Student: How does a small protein grip a site that combines exposed strand backbone, greasy helix surfaces and charged side chains? That is the problem posed by NikR, a nickel-responsive transcriptional regulator from a Candidatus Bathyarchaeota archaeon.

The target sequence: MSIISLSIPKPLLEKIDTYIKEQGYANRSEIVRQALRAYLSEAKRLEELKGNITATITIIYQKGHRTSGQTTDSQHHFNNVVLTFLHTHIEEGICIEVIVAKGDCQTIKEFIKTLKTNRQVAEVKVTLL

The starting minibinder, 63 residues long: DDELIRSLTISPAEDEDYSYEFIRVEDDSVAEIFKEGLTRFLRSFAIDLPDVEFEVEIIEVDN

The two are predicted to dock like this:
């Protein structure tokens, strides 16, 4: 048995609790289970990929992050799978990036994993083609 | 997959500036991916809170 400890600052918790009430979740346990279910389902789908694939990757950066073009270009290993890339701002200080990637599924999975562990990345959305 | 998610239990504790949530994971083999998923969950709510720091840690428990 393992225990996962979450240390959540009060401002962040307030946003979560507000969302729970607005969306009609019964409690914190319910929203967490649904979030984990969605995450595990995507991880399994990605794990099952083989060969060459094409994917669209949408990246939403944390407010105040520097332009993401530098991050994408600075990771030499992943440049070989990027077909095209769009960078834009949707609000003051909030950037999004849309990347069309094509190539070896293992390289694309590593790219997605790098994005998901990046503290400056708020969301990663992947669409497989 | 669904059975593992249904077995989650949350036991909150609080202090002045933080809330501490504890999630029991009965199958140790999935603890890392649960940690990843919880980290992404919290990060998605922090998009407009650039100075907010949260932590997600796995605590090993003796059985």
């Amino acid at each position: 048995m393992s225990i996962i400890s979450l240390s959540i600052p009060k401002p962040l918790l307030e946003k979560i609790d507000t969302y729970i009430k607005e969306q009609g979740y019964a409690n914190r346990s319910e929203i967490v289970r649904q979030a984990l279910r969605a995450y595990l389902s995507e991880a399994k789908r990605l794990e099952e990929l083989k060969g060459n694939i094409t994917a669209t990757i949408t990246i939403i950066y944390q407010k105040g992050h520097r332009t993401s073009g530098q991050t994408t270009d600075s990771q030499h290993h992943f440049n070989n799978v990027v077909l095209t890339f769009l960078h834009t701002h949707i609000e003051e200080g909030i950037c999004i990036e849309v990347i069309v990637a094509k190539g070896d599924c293992q390289t694309i999975k590593e790219f997605i994993k790098t994005l998901k562990t990046n503290r400056q990345v708020a969301e990663v959305k992947v669409t497989l083609l | 997959d669904d059975e593992l998610i249904r077995s989650l239990t949350i036991s909150p504790a609080e202090d002045e500036d933080y809330s501490y949530e504890f999630i029991r994971v009965e199958d140790d083999s999935v603890a890392e991916i649960f940690k990843e998923g919880l980290t992404r969950f919290l990060r998605s709510f922090a998009i407009d809170l650039p100075d907010v720091e949260f932590e997600v840690e796995i605590i090993e428990v003796d059985n």

Tutor: The binder's second and third strands pair with the target's N-terminal strand, while its second helix lies against the target's helices. All structures and binding effects here come from prediction, so they are plausible estimates rather than measurements. Each trial edits the incumbent, the best binder so far.

Student: What do p.Ser19Leu and p.Glu21Met do?

Tutor: They are predicted to boost binding, and both carry forward. These second-strand positions keep their backbone hydrogen bonds. Leu19 adds packing against target Ile8, Leu13 and Arg28, while Met21 trades a salt bridge with target Arg28 for packing against it, Leu6 and Val32. Binder Glu14 now pairs with that arginine. Covering nonpolar surface probably helps, though neither edit can be credited alone.

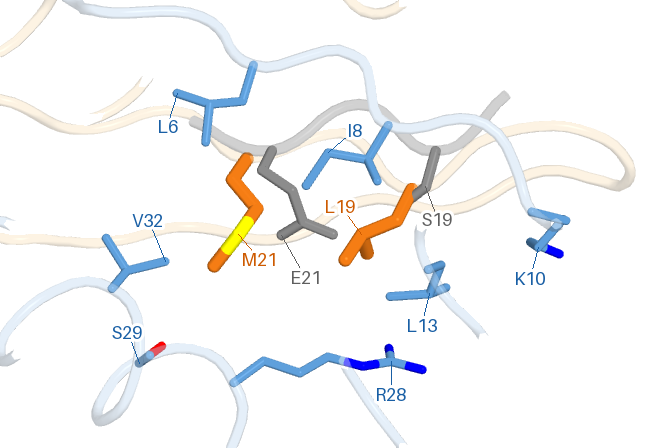
Edits p.Ser19Leu and p.Glu21Met near target Leu6, Ile8, Leu13 and Arg28, with old side chains gray, new ones orange and target residues blue. Each close-up shows one of several predicted models, with close polar atoms joined by dashes; the description keeps to bonds found in a majority of the models.

Student: What about p.Phe22Trp with p.Glu60Ser?

Tutor: Predicted affinity holds about steady, so the incumbent stays. Either ring at strand position 22 rests on target Ile3 and Ser5, and loop position 60 has no lasting contact before or after.

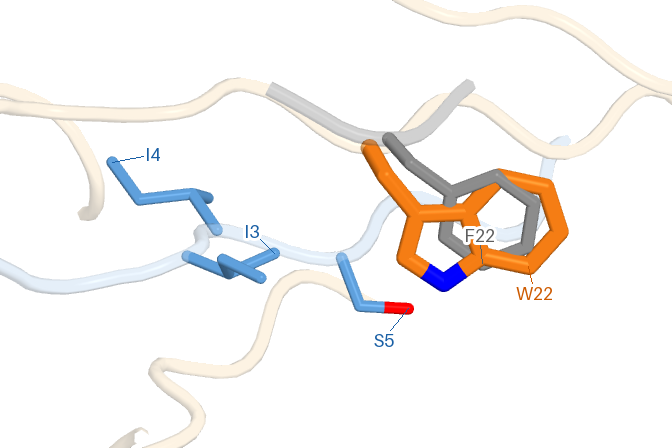
Edit p.Phe22Trp beside target Ile3, Ile4 and Ser5.

Student: And p.Leu19Asn with p.Asp28Ser?

Tutor: Computed binding goes down, and the pair is dropped. Asn19 keeps its backbone pairing and touches target Leu13, but loses the packing against Ile8 and Arg28, plausibly because an amide suits that surface poorly. In the second helix, Ser28 keeps hydrogen bonds to target Met1 and Ser2 but loses packing against Met1.

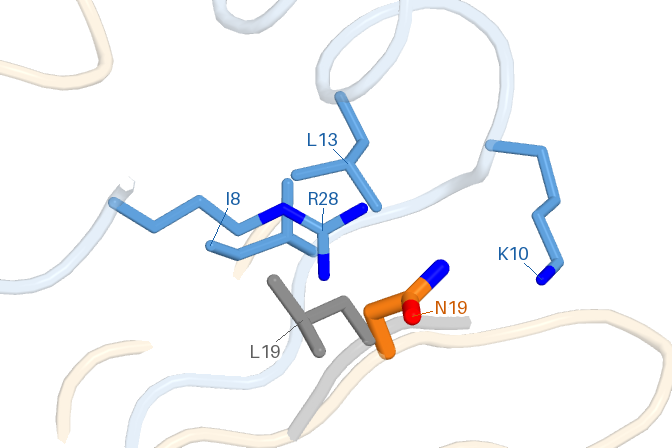
Edit p.Leu19Asn among target Ile8, Leu13 and Arg28.

Student: How do p.Phe45Tyr and p.Asp62Val fare?

Tutor: They rank level with the incumbent, which remains. In the second helix, Tyr45 still meets target Ile16 and Tyr19, though no longer Lys15. Neither residue at loop position 62 steadily engages the target.

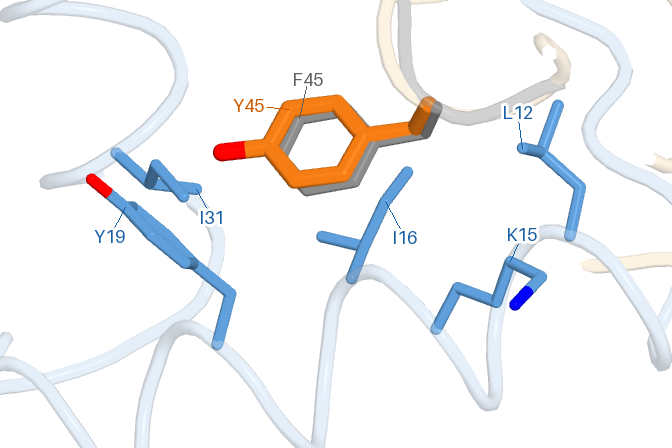
Edit p.Phe45Tyr near target Lys15, Ile16 and Tyr19.

Student: Suppose p.Asp28Ser comes with p.Arg40Met?

Tutor: That is a predicted gain, and both edits join the incumbent. Ser28 again preserves its hydrogen bonds. In the same helix, Met40 gives up arginine's hydrogen bonds to the backbone of target Lys116, Val121 and Ala122, but still lies against Tyr39 and Lys116 and adds Glu123. Binder Arg43 also stops crowding the like-charged target Arg119. Reduced repulsion may explain the gain, but neither edit is tested alone.

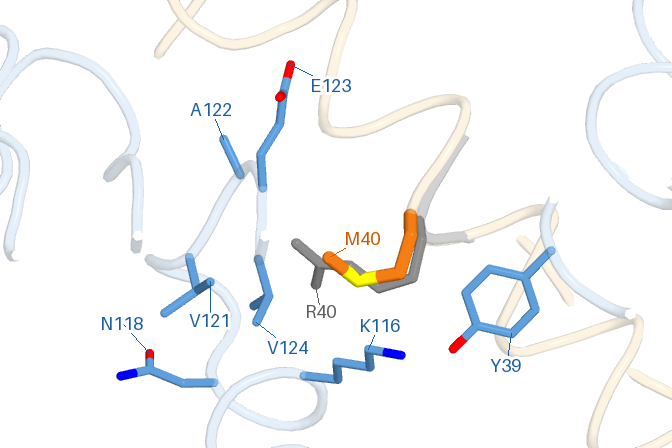
Edit p.Arg40Met beside target Tyr39, Lys116 and Glu123.

Student: What follows from p.Ile10Thr and p.Leu38Ala?

Tutor: Predicted affinity falls, so neither is kept. On the first strand, Thr10 gains a hydrogen bond to target Ser29 but loses Val32 and Arg33. In the second helix, Leu38 reaches target Ile4, Leu6 and Leu36, whereas alanine reaches only Leu6. Both smaller side chains probably sacrifice useful nonpolar packing.

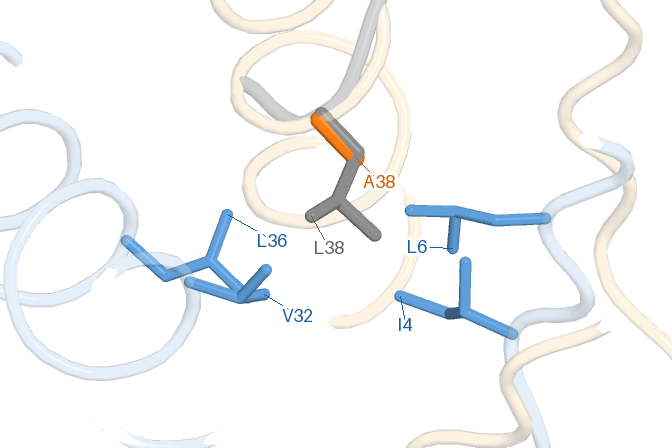
Edit p.Leu38Ala facing target Ile4, Leu6 and Leu36.

Student: And p.Ile23Leu with p.Lys35Arg?

Tutor: Computed binding hardly moves, and the incumbent stands. Strand position 23 pairs with target Ile4 through its backbone, which either isomer supplies. Helix position 35 only grazes that same residue, before and after.

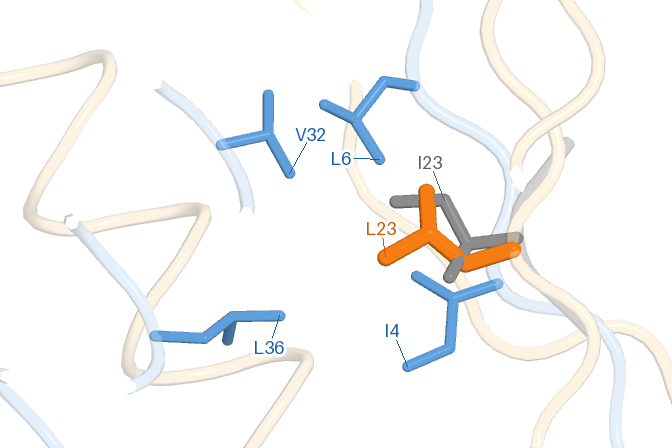
Edit p.Ile23Leu near target Ile4 and Leu6.

Student: What happens with p.Leu42Asn and p.Val56Leu?

Tutor: They bring a large predicted loss and are discarded. Leu42, in the second helix, contacts target Leu6, Ile8 and Leu12, and asparagine retains only Leu12. Third-strand position 56 touches target Leu6 either way. A polar amide in a greasy cluster is the likelier cause, although the bulkier Leu56 may contribute.

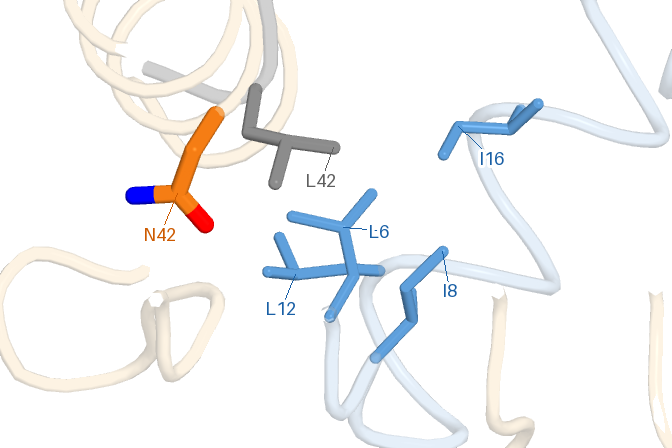
Edit p.Leu42Asn among target Leu6, Ile8 and Leu12.

Student: How about p.Leu38Gln with p.Asp62Asn?

Tutor: The variant ranks far lower and is set aside. It cannot be placed reliably on the target, so its contacts are unknown. In the incumbent, Leu38 nestles against target Ile4, Leu6 and Leu36, while loop residue Asp62 merely brushes target Met1. That suggests polarity at 38 is the trouble.

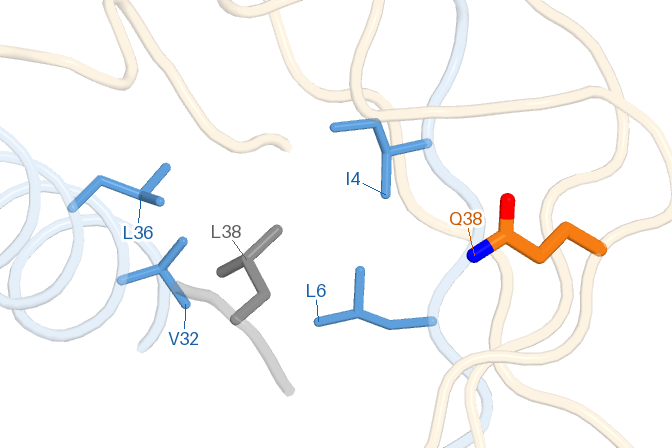
Edit p.Leu38Gln, overlaid on the incumbent's pose, near target Ile4, Leu6 and Leu36.

Student: What do p.Glu14Asp and p.Asp48Tyr give?

Tutor: They are predicted to diminish binding and are not kept. First-strand Glu14 forms salt bridges with target Lys10 and Arg28, which the shorter aspartate apparently cannot reach. Loop residue Tyr48 exchanges a salt bridge with target Lys15 for a hydrogen bond to Glu91 and contact with Ile94. Lost charge pairing at either position could be responsible.

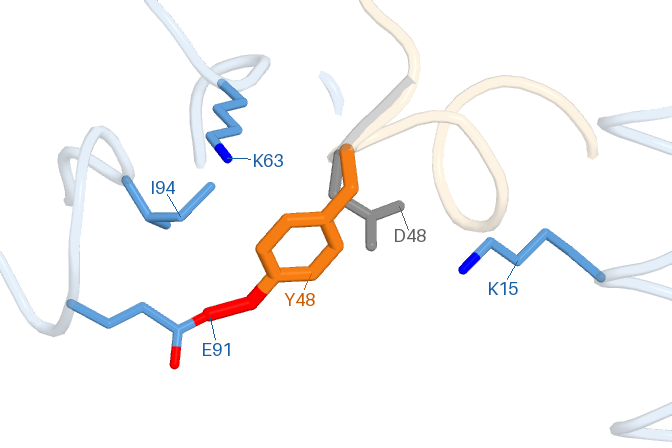
Edit p.Asp48Tyr near target Lys15, Glu91 and Ile94.

Student: And p.Asp1Glu with p.Leu4Ile?

Tutor: Predicted affinity is essentially unchanged, and neither carries forward. At the binder's tip, Glu1 touches target Leu40 and Lys44 but lacks the former salt bridge to Lys44. In the first helix, Ile4 meets target Leu40 more fully than leucine does. These shifts may cancel or simply matter little.

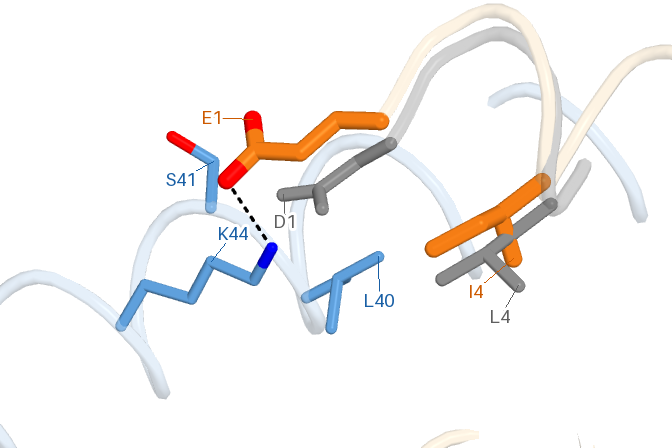
Edits p.Asp1Glu and p.Leu4Ile beside target Leu40 and Lys44.

Student: What about p.Asp48Phe with p.Phe54Asp?

Tutor: Computed binding goes down sharply, so the incumbent stays. Phe48 contacts target Ile94 in place of the salt bridge to Lys15. Asp54, also in a loop, loses the ring's contact with target Leu12 and pairs with Arg119. Both aromatic replacements at 48 thus accompany predicted losses, and uncovering target Leu12 may deepen this one.

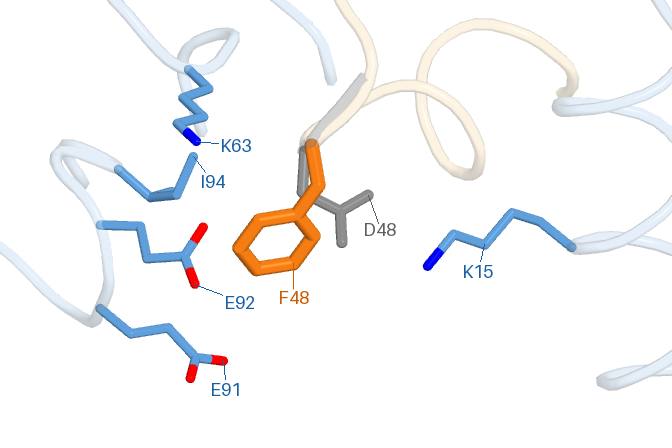
Edit p.Asp48Phe near target Lys15 and Ile94.

Student: How do p.Val25Met and p.Phe54Trp compare?

Tutor: They rank about the same and are not adopted. Strand residue Met25 keeps its backbone pairing with target Ser2 and contact with Ile4, adding packing against Ser2. Trp54 still covers target Leu12 and extends to Pro9. The extra contact brings no evident benefit.

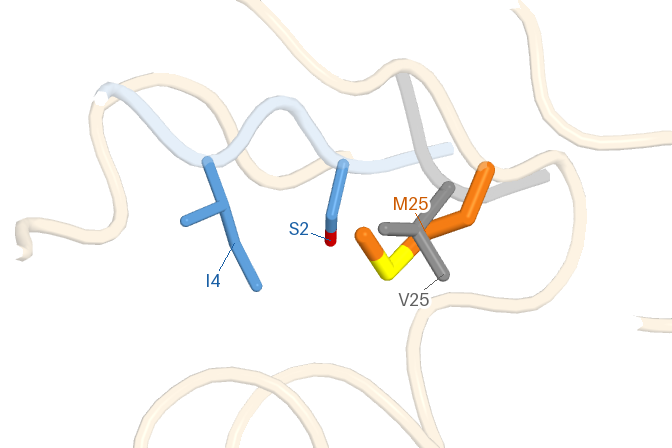
Edit p.Val25Met beside target Ser2 and Ile4.

Student: What comes of p.Glu16Trp and p.Glu55Lys?

Tutor: There is no clear predicted change, and the incumbent holds. Loop position 16 goes from skimming target Lys10 to bonding with it through the backbone. Third-strand position 55 keeps its backbone pairing with target Ser7, which may be why reversing its charge is tolerated.

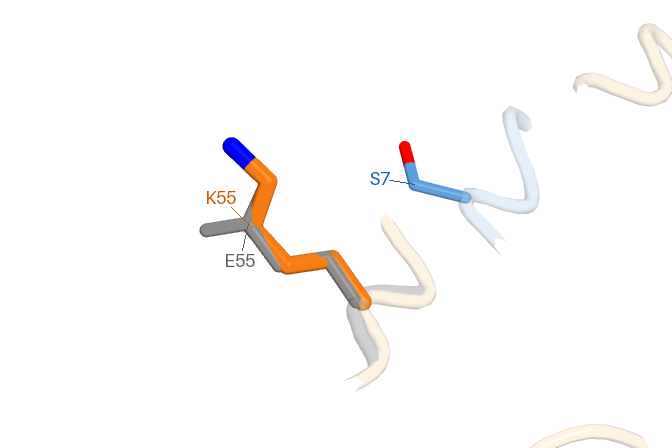
Edit p.Glu55Lys beside target Ser7.

Student: And p.Val52Tyr with p.Glu55His?

Tutor: Computed binding stays roughly level, so neither is retained. Loop residue Tyr52 touches target Pro9 and Pro11, as valine does. His55 keeps the pairing with target Ser7 and adds a hydrogen bond there, without apparent advantage.

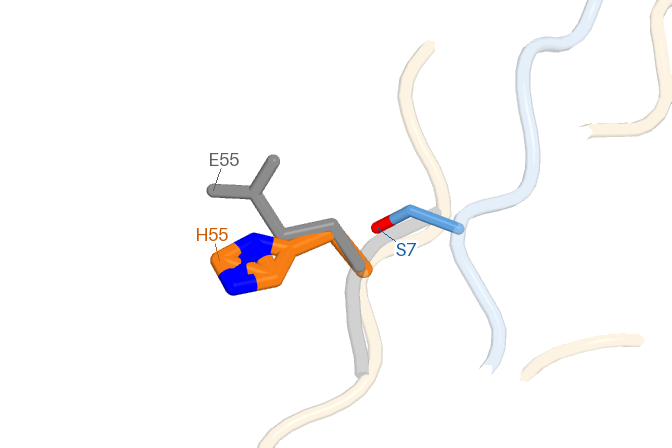
Edit p.Glu55His next to target Ser7.

Student: What is the effect of p.Arg24Glu and p.Arg43Met?

Tutor: Predicted affinity falls, and both are dropped. Strand position 24 touches target Met1 either way. In the second helix, Arg43 donates hydrogen bonds to the backbone of target Lys116, Asn118 and Val121, while methionine only rests against Gln62 and Ala122. Losing those bonds is a plausible cause, though the charge reversal at 24 may also count.

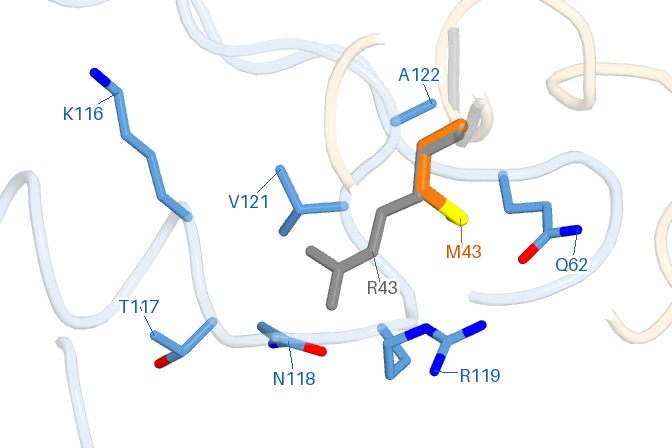
Edit p.Arg43Met near target Gln62, Lys116, Asn118 and Val121.

Student: How about p.Leu42Val with p.Glu60Tyr?

Tutor: The ranking barely shifts, leaving the incumbent in place. Val42 loses target Ile8 but keeps Leu6 and Leu12. Tyr60 swaps a hydrogen bond to target Ser2 for packing against Met1 and Ile3 and backbone pairing with Ile3. A smaller nonpolar residue seems tolerable at 42, unless Tyr60 masks a cost.

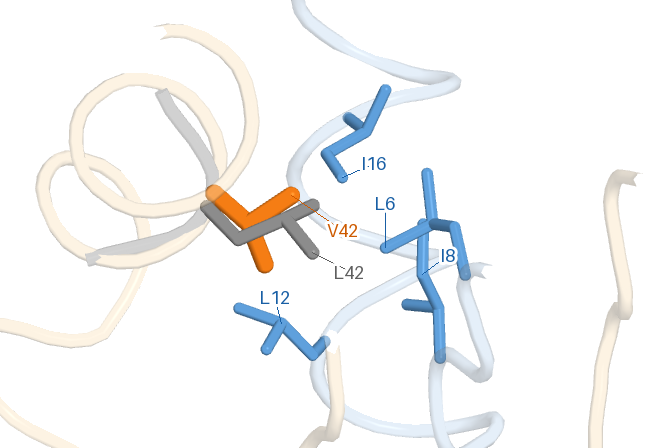
Edit p.Leu42Val among target Leu6, Ile8 and Leu12.

Student: What do p.Asp15Glu and p.Ile59Tyr do?

Tutor: They rank lower and are not kept. Loop residue Glu15 loses the backbone hydrogen bond to target Lys10, and binder Glu14 loses packing there too. Third-strand Tyr59 keeps isoleucine's pairing with target Ile3 and contact with Ser5. The loop may be disturbed, but the contacts do not settle the cause.

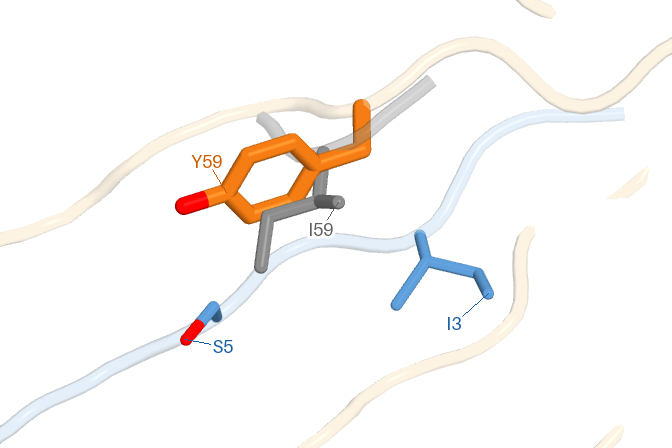
Edit p.Ile59Tyr beside target Ile3 and Ser5.

Student: And p.Leu19Ser with p.Met21Glu?

Tutor: Restoring these starting residues is a predicted loss, so Leu19 and Met21 stay. Backbone pairing survives, but position 19 loses packing against target Ile8 and Arg28, and position 21 against Arg28 and Val32. Binder Glu14 also loses its salt bridge to that arginine. This supports the nonpolar pair without separating its members.

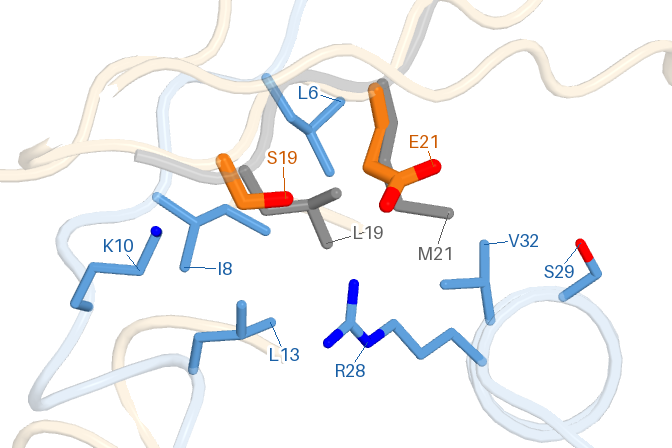
Edits p.Leu19Ser and p.Met21Glu near target Ile8, Arg28 and Val32.

Student: Which design is best overall?

Tutor: The incumbent carrying p.Ser19Leu, p.Glu21Met, p.Asp28Ser and p.Arg40Met. It ranks far higher than the start, and its interface is predicted with confidence.

Its sequence: DDELIRSLTISPAEDEDYLYMFIRVEDSSVAEIFKEGLTMFLRSFAIDLPDVEFEVEIIEVDN

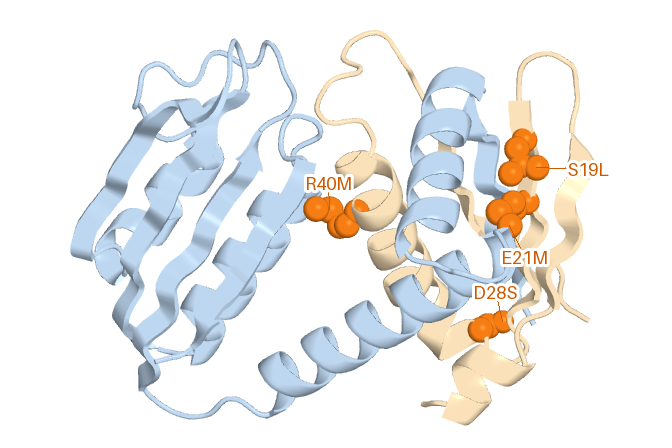
The final complex, with the target pale blue, the binder pale orange and side chains that differ from the start as orange spheres.

Student: So what does this target want from a binder?

Tutor: The predictions favor backbone pairing along both edges of the target's N-terminal strand, backed by nonpolar side chains. Binder Leu19 and Met21 cover the surface around target Leu6, Ile8 and Val32. Binder Leu38 and Leu42 pack against that strand from the second helix, and a ring at binder position 54 covers target Leu12. Methionine at 40, against target Tyr39 and Lys116, is favored together with serine at 28.

Around this core, the predictions favor polar groups that reach their partners: binder Glu14 for target Lys10 and Arg28, binder Asp48 for target Lys15, and binder Arg43 for the target backbone near Asn118. They disfavor polar residues at 38 and 42, alanine at 38, aspartate at 54, and trading those peripheral bonds for bulk. Enlarging side chains at 22, 25, 52 or 54 offers no clear predicted gain. Because the edits come in pairs, each preference at a single position remains an inference.